A binder for this site has to cover exposed nonpolar side chains while accommodating the charged groups, mostly acidic, that lie around them. Shielding the former from water is generally favorable, whereas burying a charge without a partner is costly. The target is a HicB-like antitoxin domain-containing protein from a toxin-antitoxin system.

Target sequence: MRKVIQFSIYKGDLYYVAEGINIPVVTQGKTLDELINNLKEALQLFLEDEDLSKYDIQTNPAIIANIELNNLIYA

Starting minibinder, 75 residues: DKFIERFIMEGPREEVERLLLFIIQRSYEKGPIGRELAEPLMRMVRYYAAADTLESRRQLRTIYRILERFIERAQ

Computed backbone of the complex, before any changes:
Amino acid sequence: MRKVIQFSIYKGDLYYVAEGINIPVVTQGKTLDELINNLKEALQLFLEDEDLSKYDIQTNPAIIANIELNNLIYA
Amino acid sequence: DKFIERFIMEGPREEVERLLLFIIQRSYEKGPIGRELAEPLMRMVRYYAAADTLESRRQLRTIYRILERFIERAQ
Repeated sequence: MRKVIQFSIYKGDLYYVAEGINIPVVTQGKTLDELINNLKEALQLFLEDEDLSKYDIQTNPAIIANIELNNLIYA
Repeated sequence: DKFIERFIMEGPREEVERLLLFIIQRSYEKGPIGRELAEPLMRMVRYYAAADTLESRRQLRTIYRILERFIERAQ
């Protein structure tokens, strides 16, 4: 079975947040660019600490991001 | 810090949970992280600390490393 790393991305009051689904990765950023940079670093820290064979990381895992869009219905 | 990482891996589980929750709360109060990051961090700490496994301790250590990066950037 292919290993898929999934994130939920949403904006709170001050920060965008990327929260991993069933993995210990969460980060914030004031812009989406900052968030993505912080997310890349957080993922690297997670992957350094894990048994890579368990996650099949060496075969380029699929990354799925679920983005919550606020106020799109009215705008 | 290496001492905190060793404590996460080797210390009493309940004390590790308390330490991590304290660090997150202080980081929120001092301003390096926002509420949007602090809340999922605390939820993840409680979730992983409930298990009594080497894997859950590694996951707690990953959470600490991610938080440590934000603390370092604020300095």

All structures and binding effects described here come from computational prediction, not from experiments. Each change is made in the binder and judged against the current lead, initially the starting design.

## Trial 1: Position 59

Changing Gln59 to His is predicted to boost binding. Both side chains sit in helix 4 against the target's Pro24. A flat imidazole may suit the proline ring better, though the contacts do not establish this, and a few are lost elsewhere. This variant becomes the current lead.

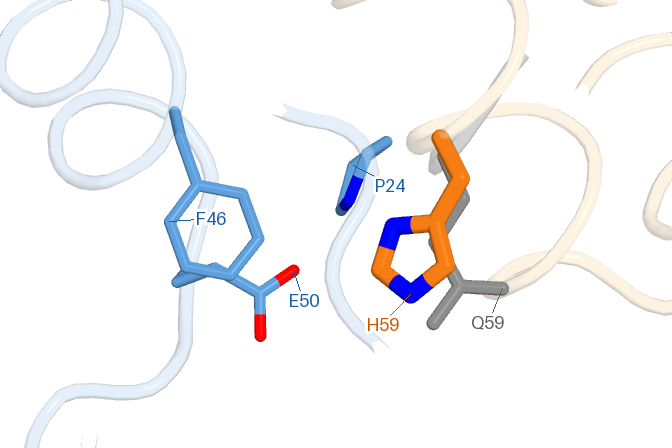
Gln59 to His, with the old side chain in gray, the new one in orange, and target residues Pro24, Phe46 and Glu50 in blue. These views use one predicted model apiece and draw its polar contacts as dashes; the discussion ignores those that don't recur across predictions.

## Trial 2: Position 33

Ile33 to Gly leaves predicted binding about the same. This loop residue only grazes the target in either form, which may explain why its side chain is dispensable. The backbone hydrogen bond from binder Gly34 to target Gln28 also disappears. The current lead keeps Ile33.

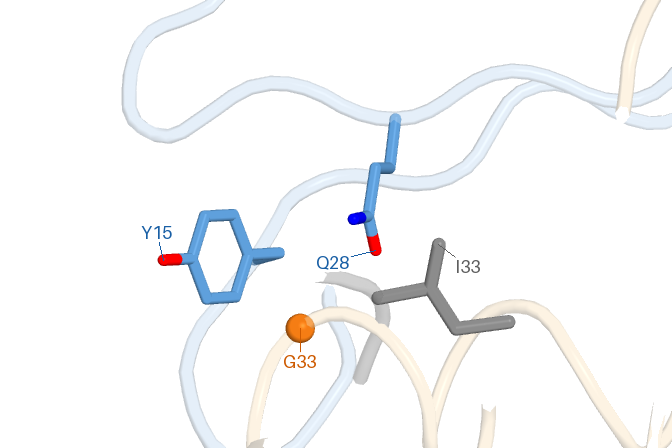
Ile33 to Gly, shown with the target's Tyr15 and Gln28.

## Trial 3: Position 41

With Leu41 to Met, the design is predicted to bind more tightly. Either residue reaches from helix 3 to Val26 on a target strand. No new partner appears, but the flexible, unbranched methionine may fit the valine more closely. Met41 is carried forward.

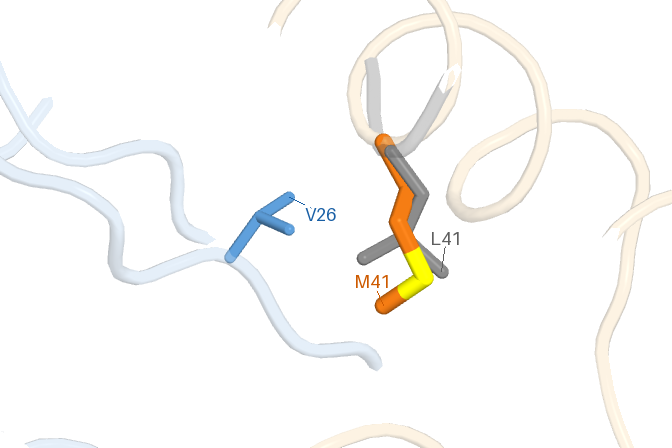
Leu41 to Met beside the target's Val26.

## Trial 4: Position 63

Ile63 to Val makes little difference to predicted binding. Valine is one carbon smaller yet still rests on the target's Pro24, suggesting that this helix 4 contact does not need the extra carbon. Ile63 stays.

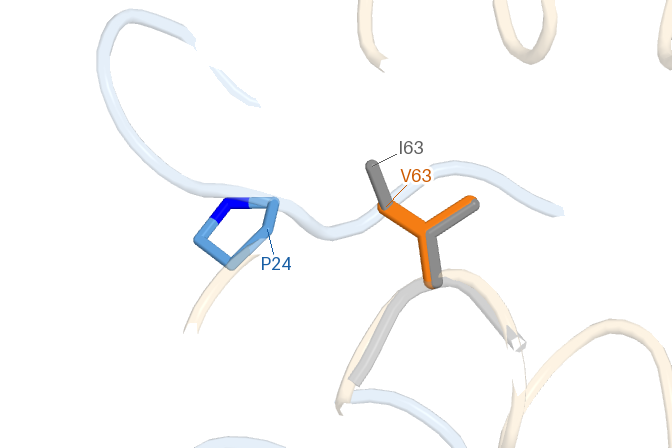
Ile63 to Val, with the target's Pro24.

## Trial 5: Position 65

Arg65 to Thr is predicted to diminish binding. The arginine in helix 4 forms a salt bridge with target Asp49, while the short, neutral threonine touches target Leu45 instead. That contact and some added packing elsewhere apparently fail to replace the charge pair, so Arg65 remains.

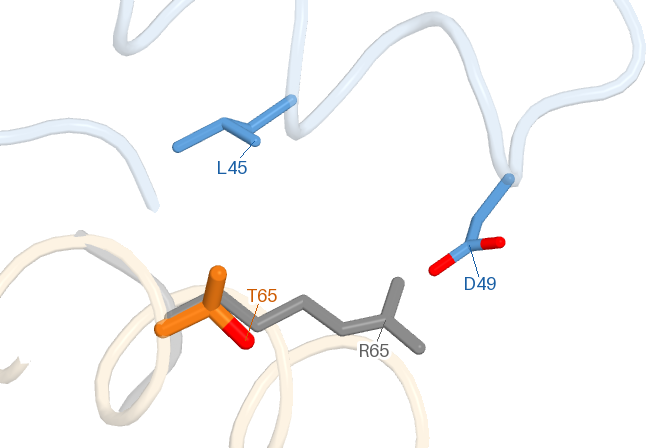
Arg65 to Thr, with target residues Leu45 and Asp49.

## Trial 6: Position 40

The Pro40 to Ala variant is predicted to bind better. Proline lies against target Val26, whereas alanine meets target Glu19. Nearby, binder Arg35 gains a salt bridge to target Asp13, and binder Glu36 shifts its contacts. Alanine favors helices and may let helix 3 settle differently. It joins the current lead.

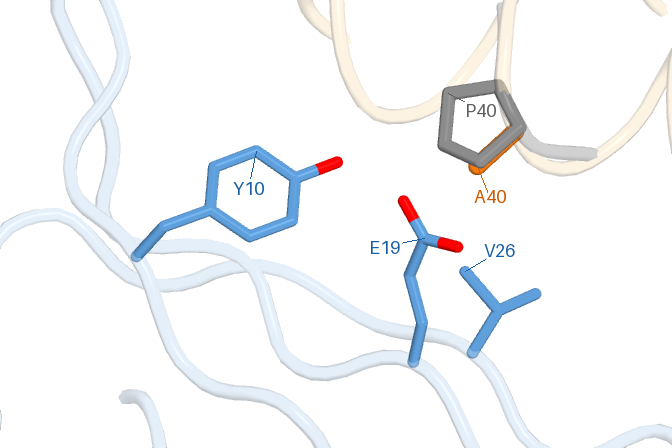
Pro40 to Ala among the target's Tyr10, Glu19 and Val26.

## Trial 7: Position 34

After Gly34 to Trp, the binder is predicted to bind more weakly. Tryptophan preserves the backbone hydrogen bond to target Gln28 and adds packing against target Leu14 and Tyr15, so extra contacts are no guarantee of improvement. The loop may need glycine's small size or backbone freedom. Gly34 is retained.

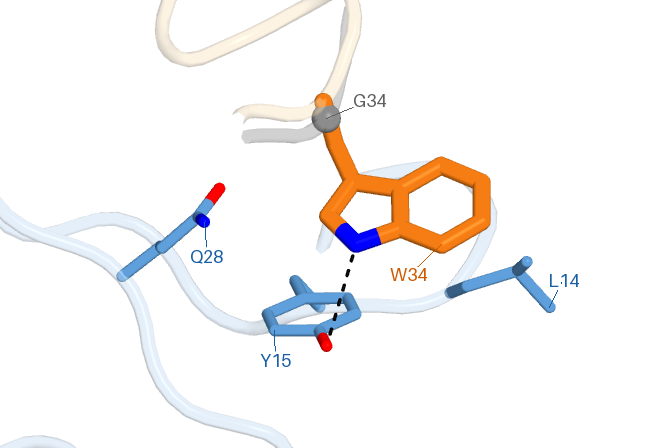
Gly34 to Trp, with Leu14, Tyr15 and Gln28 of the target.

## Trial 8: Position 63

Predicted binding holds steady with Ile63 to Leu. Moving the branch point preserves both the nonpolar volume and the contact with target Pro24. Together with valine, this suggests some tolerance for aliphatic shape. The current lead is unchanged.

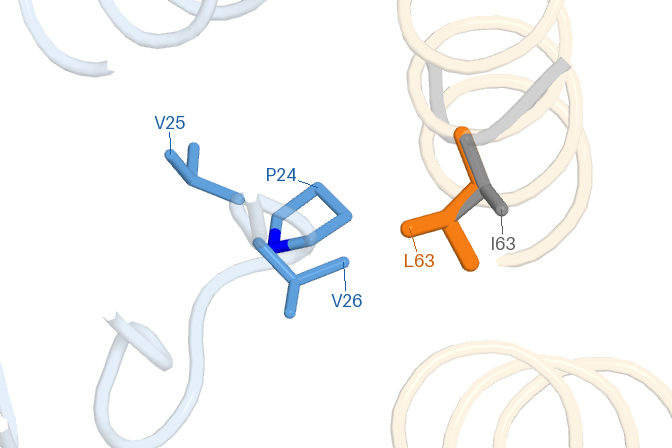
Ile63 to Leu near the target's Pro24, Val25 and Val26.

## Trial 9: Position 44

Met44 to Lys is predicted to bind about as well as the current lead. Lysine keeps the packing from helix 3 onto target Pro24 and Val26, and adds hydrogen bonds to the target backbone at Gly20 and Ile23. These may only repay the cost of stripping water from its charge. Met44 stays.

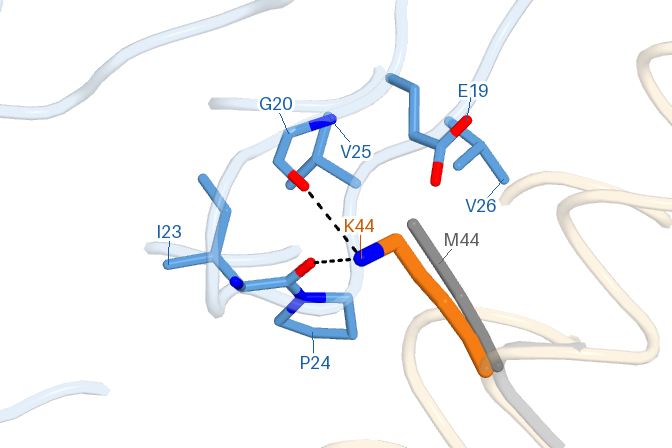
Met44 to Lys, with target residues including Gly20, Ile23, Pro24 and Val26.

## Trial 10: Position 63

With Ile63 to Trp, the design is predicted to bind worse. Tryptophan still contacts target Pro24 and adds a hydrogen bond to its backbone, but binder Thr62 loses its hold on that proline. Despite new contacts elsewhere, the large ring probably disturbs a fit that suits smaller side chains. The change is dropped.

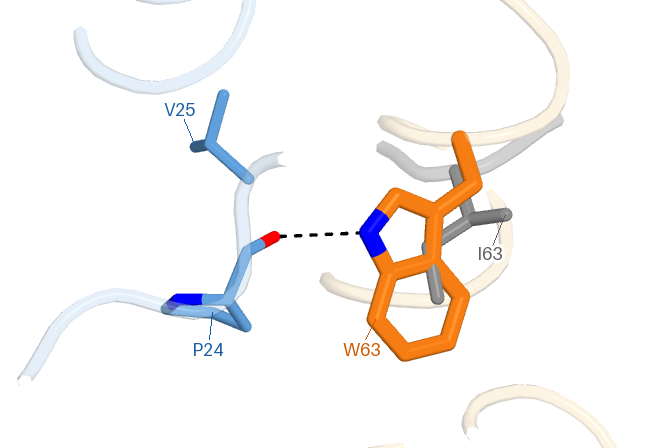
Ile63 to Trp beside target Pro24 and Val25.

## Trial 11: Position 32

Pro32 to Asn has no appreciable effect on predicted binding. In the current lead, this loop proline makes a backbone hydrogen bond to target Gln28, which asparagine merely brushes. The bond seems to contribute little, and Pro32 remains.

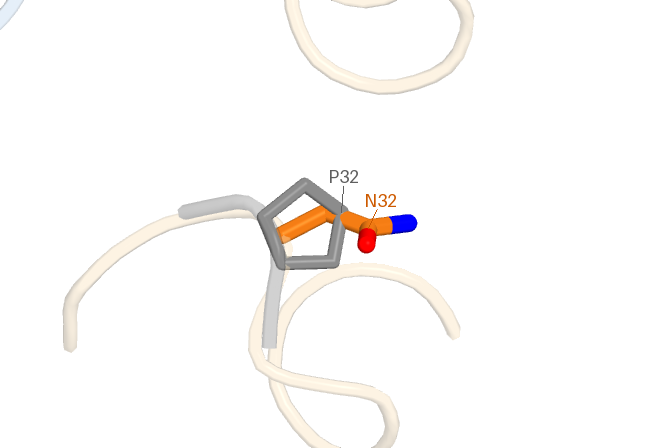
Pro32 to Asn, with no target residue near enough to be drawn.

## Trial 12: Position 61

Changing Arg61 to Lys is predicted to leave binding much as it is. Both residues form a salt bridge from helix 4 to target Asp49, so either positive group appears adequate. The current lead keeps arginine.

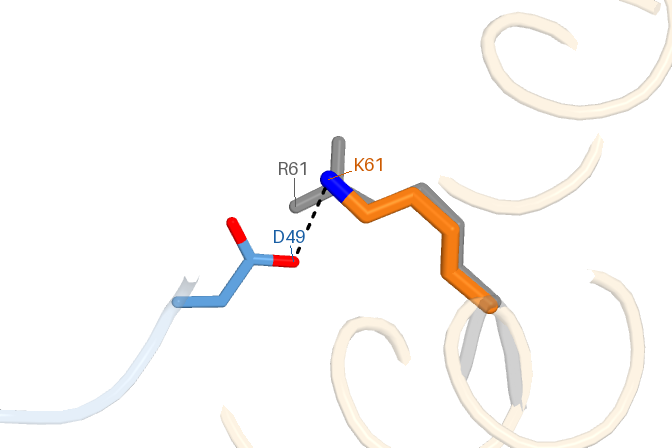
Arg61 to Lys, shown with the target's Asp49.

## Trial 13: Position 40

Ala40 to Glu is predicted to diminish binding sharply. The variant cannot be placed reliably on the target, so its contacts are unknown. Since alanine sits against target Glu19, a longer, acidic side chain plausibly brings both crowding and charge repulsion. Ala40 is kept.

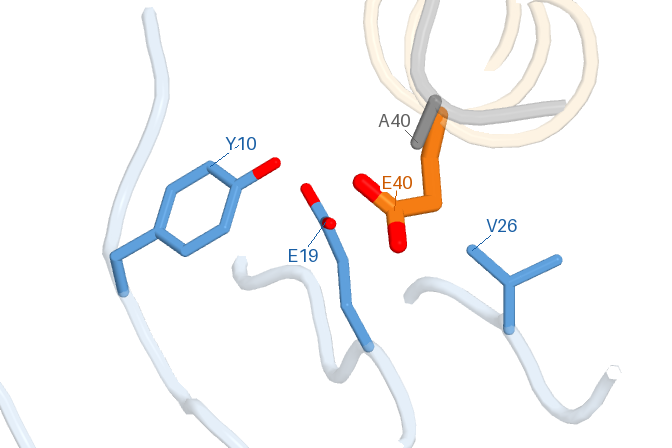
Ala40 to Glu, overlaid on the earlier design's pose, with target Tyr10, Glu19 and Val26.

## Trial 14: Position 32

The Pro32 to Thr variant is predicted to bind about as tightly as the current lead. Like asparagine, threonine gives up the backbone hydrogen bond and only skims target Gln28, again suggesting a permissive position. It is not carried forward.

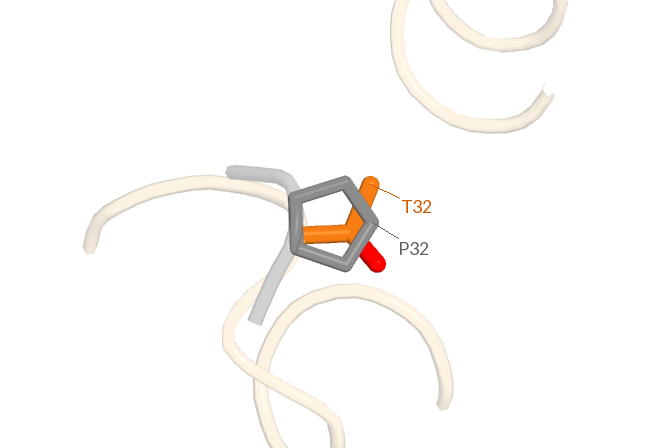
Pro32 to Thr, with no target residue within drawing range.

## Trial 15: Position 55

Glu55 to Asp is essentially neutral for predicted binding. The glutamate in helix 4 hardly reaches target Lys54, while aspartate forms a salt bridge with it. Competition from water may limit what this pair is worth. Glu55 stays.

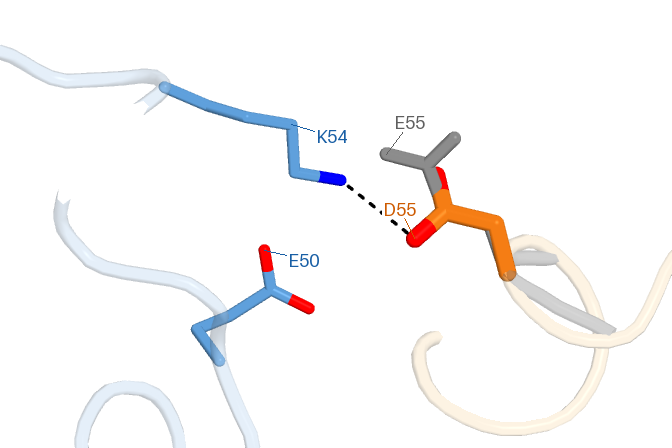
Glu55 to Asp, with the target's Glu50 and Lys54.

## Trial 16: Position 66

With Ile66 to Arg, the binder is predicted to bind far more weakly. Isoleucine in helix 4 rests against Ala42 on a target helix. Arginine keeps that contact and hydrogen bonds to the alanine's backbone, but probably forces a long, charged group into a confined, largely nonpolar space. Ile66 is retained.

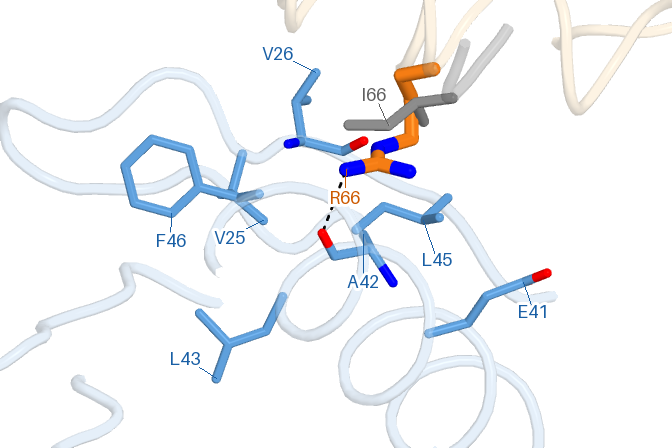
Ile66 to Arg amid target residues including Val25, Glu41, Ala42, Leu45 and Phe46.

## The resulting design

The best design of the series combines Gln59 to His, Leu41 to Met and Pro40 to Ala, and is predicted to bind far better than the start.

Final sequence: DKFIERFIMEGPREEVERLLLFIIQRSYEKGPIGRELAEAMMRMVRYYAAADTLESRRHLRTIYRILERFIERAQ

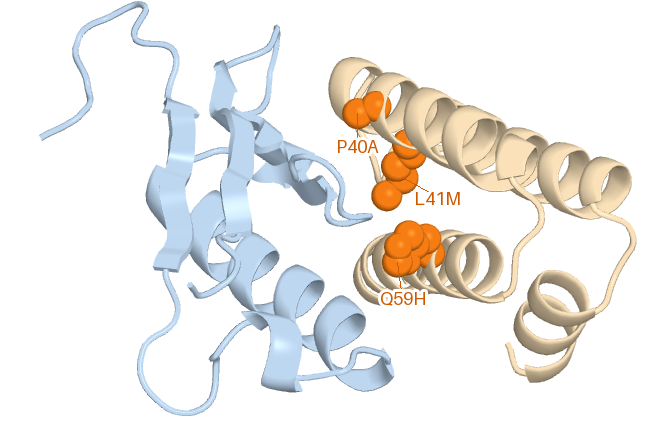
The final complex, with the target in pale blue, the binder in pale orange, and side chains that differ from the start as orange spheres.

The predictions favor a binder that covers the target's Pro24, Val26 and Ala42 with moderately sized, mostly nonpolar side chains. On the binder, that means methionine at 41, histidine at 59, isoleucine at 66, and isoleucine, valine or leucine at 63. Position 44 accepts the long chain of methionine or lysine. Binder Leu37, Tyr48, Thr62 and Phe70 complete the modelled packing, though none is varied here.

Around this patch, the predictions favor positive charges facing the target's acids, notably binder Arg65 and either arginine or lysine at 61 opposite target Asp49. Binder arginines 35, 43, 69 and 73 also form modelled salt bridges, whose individual value is untested. Alanine is preferred at 40 and glycine at 34, while 32, 33 and 55 tolerate the changes tried.

The changes to avoid, by these predictions, are tryptophan at 34 or 63, loss of the salt bridge at 65, and above all glutamate at 40 or arginine at 66.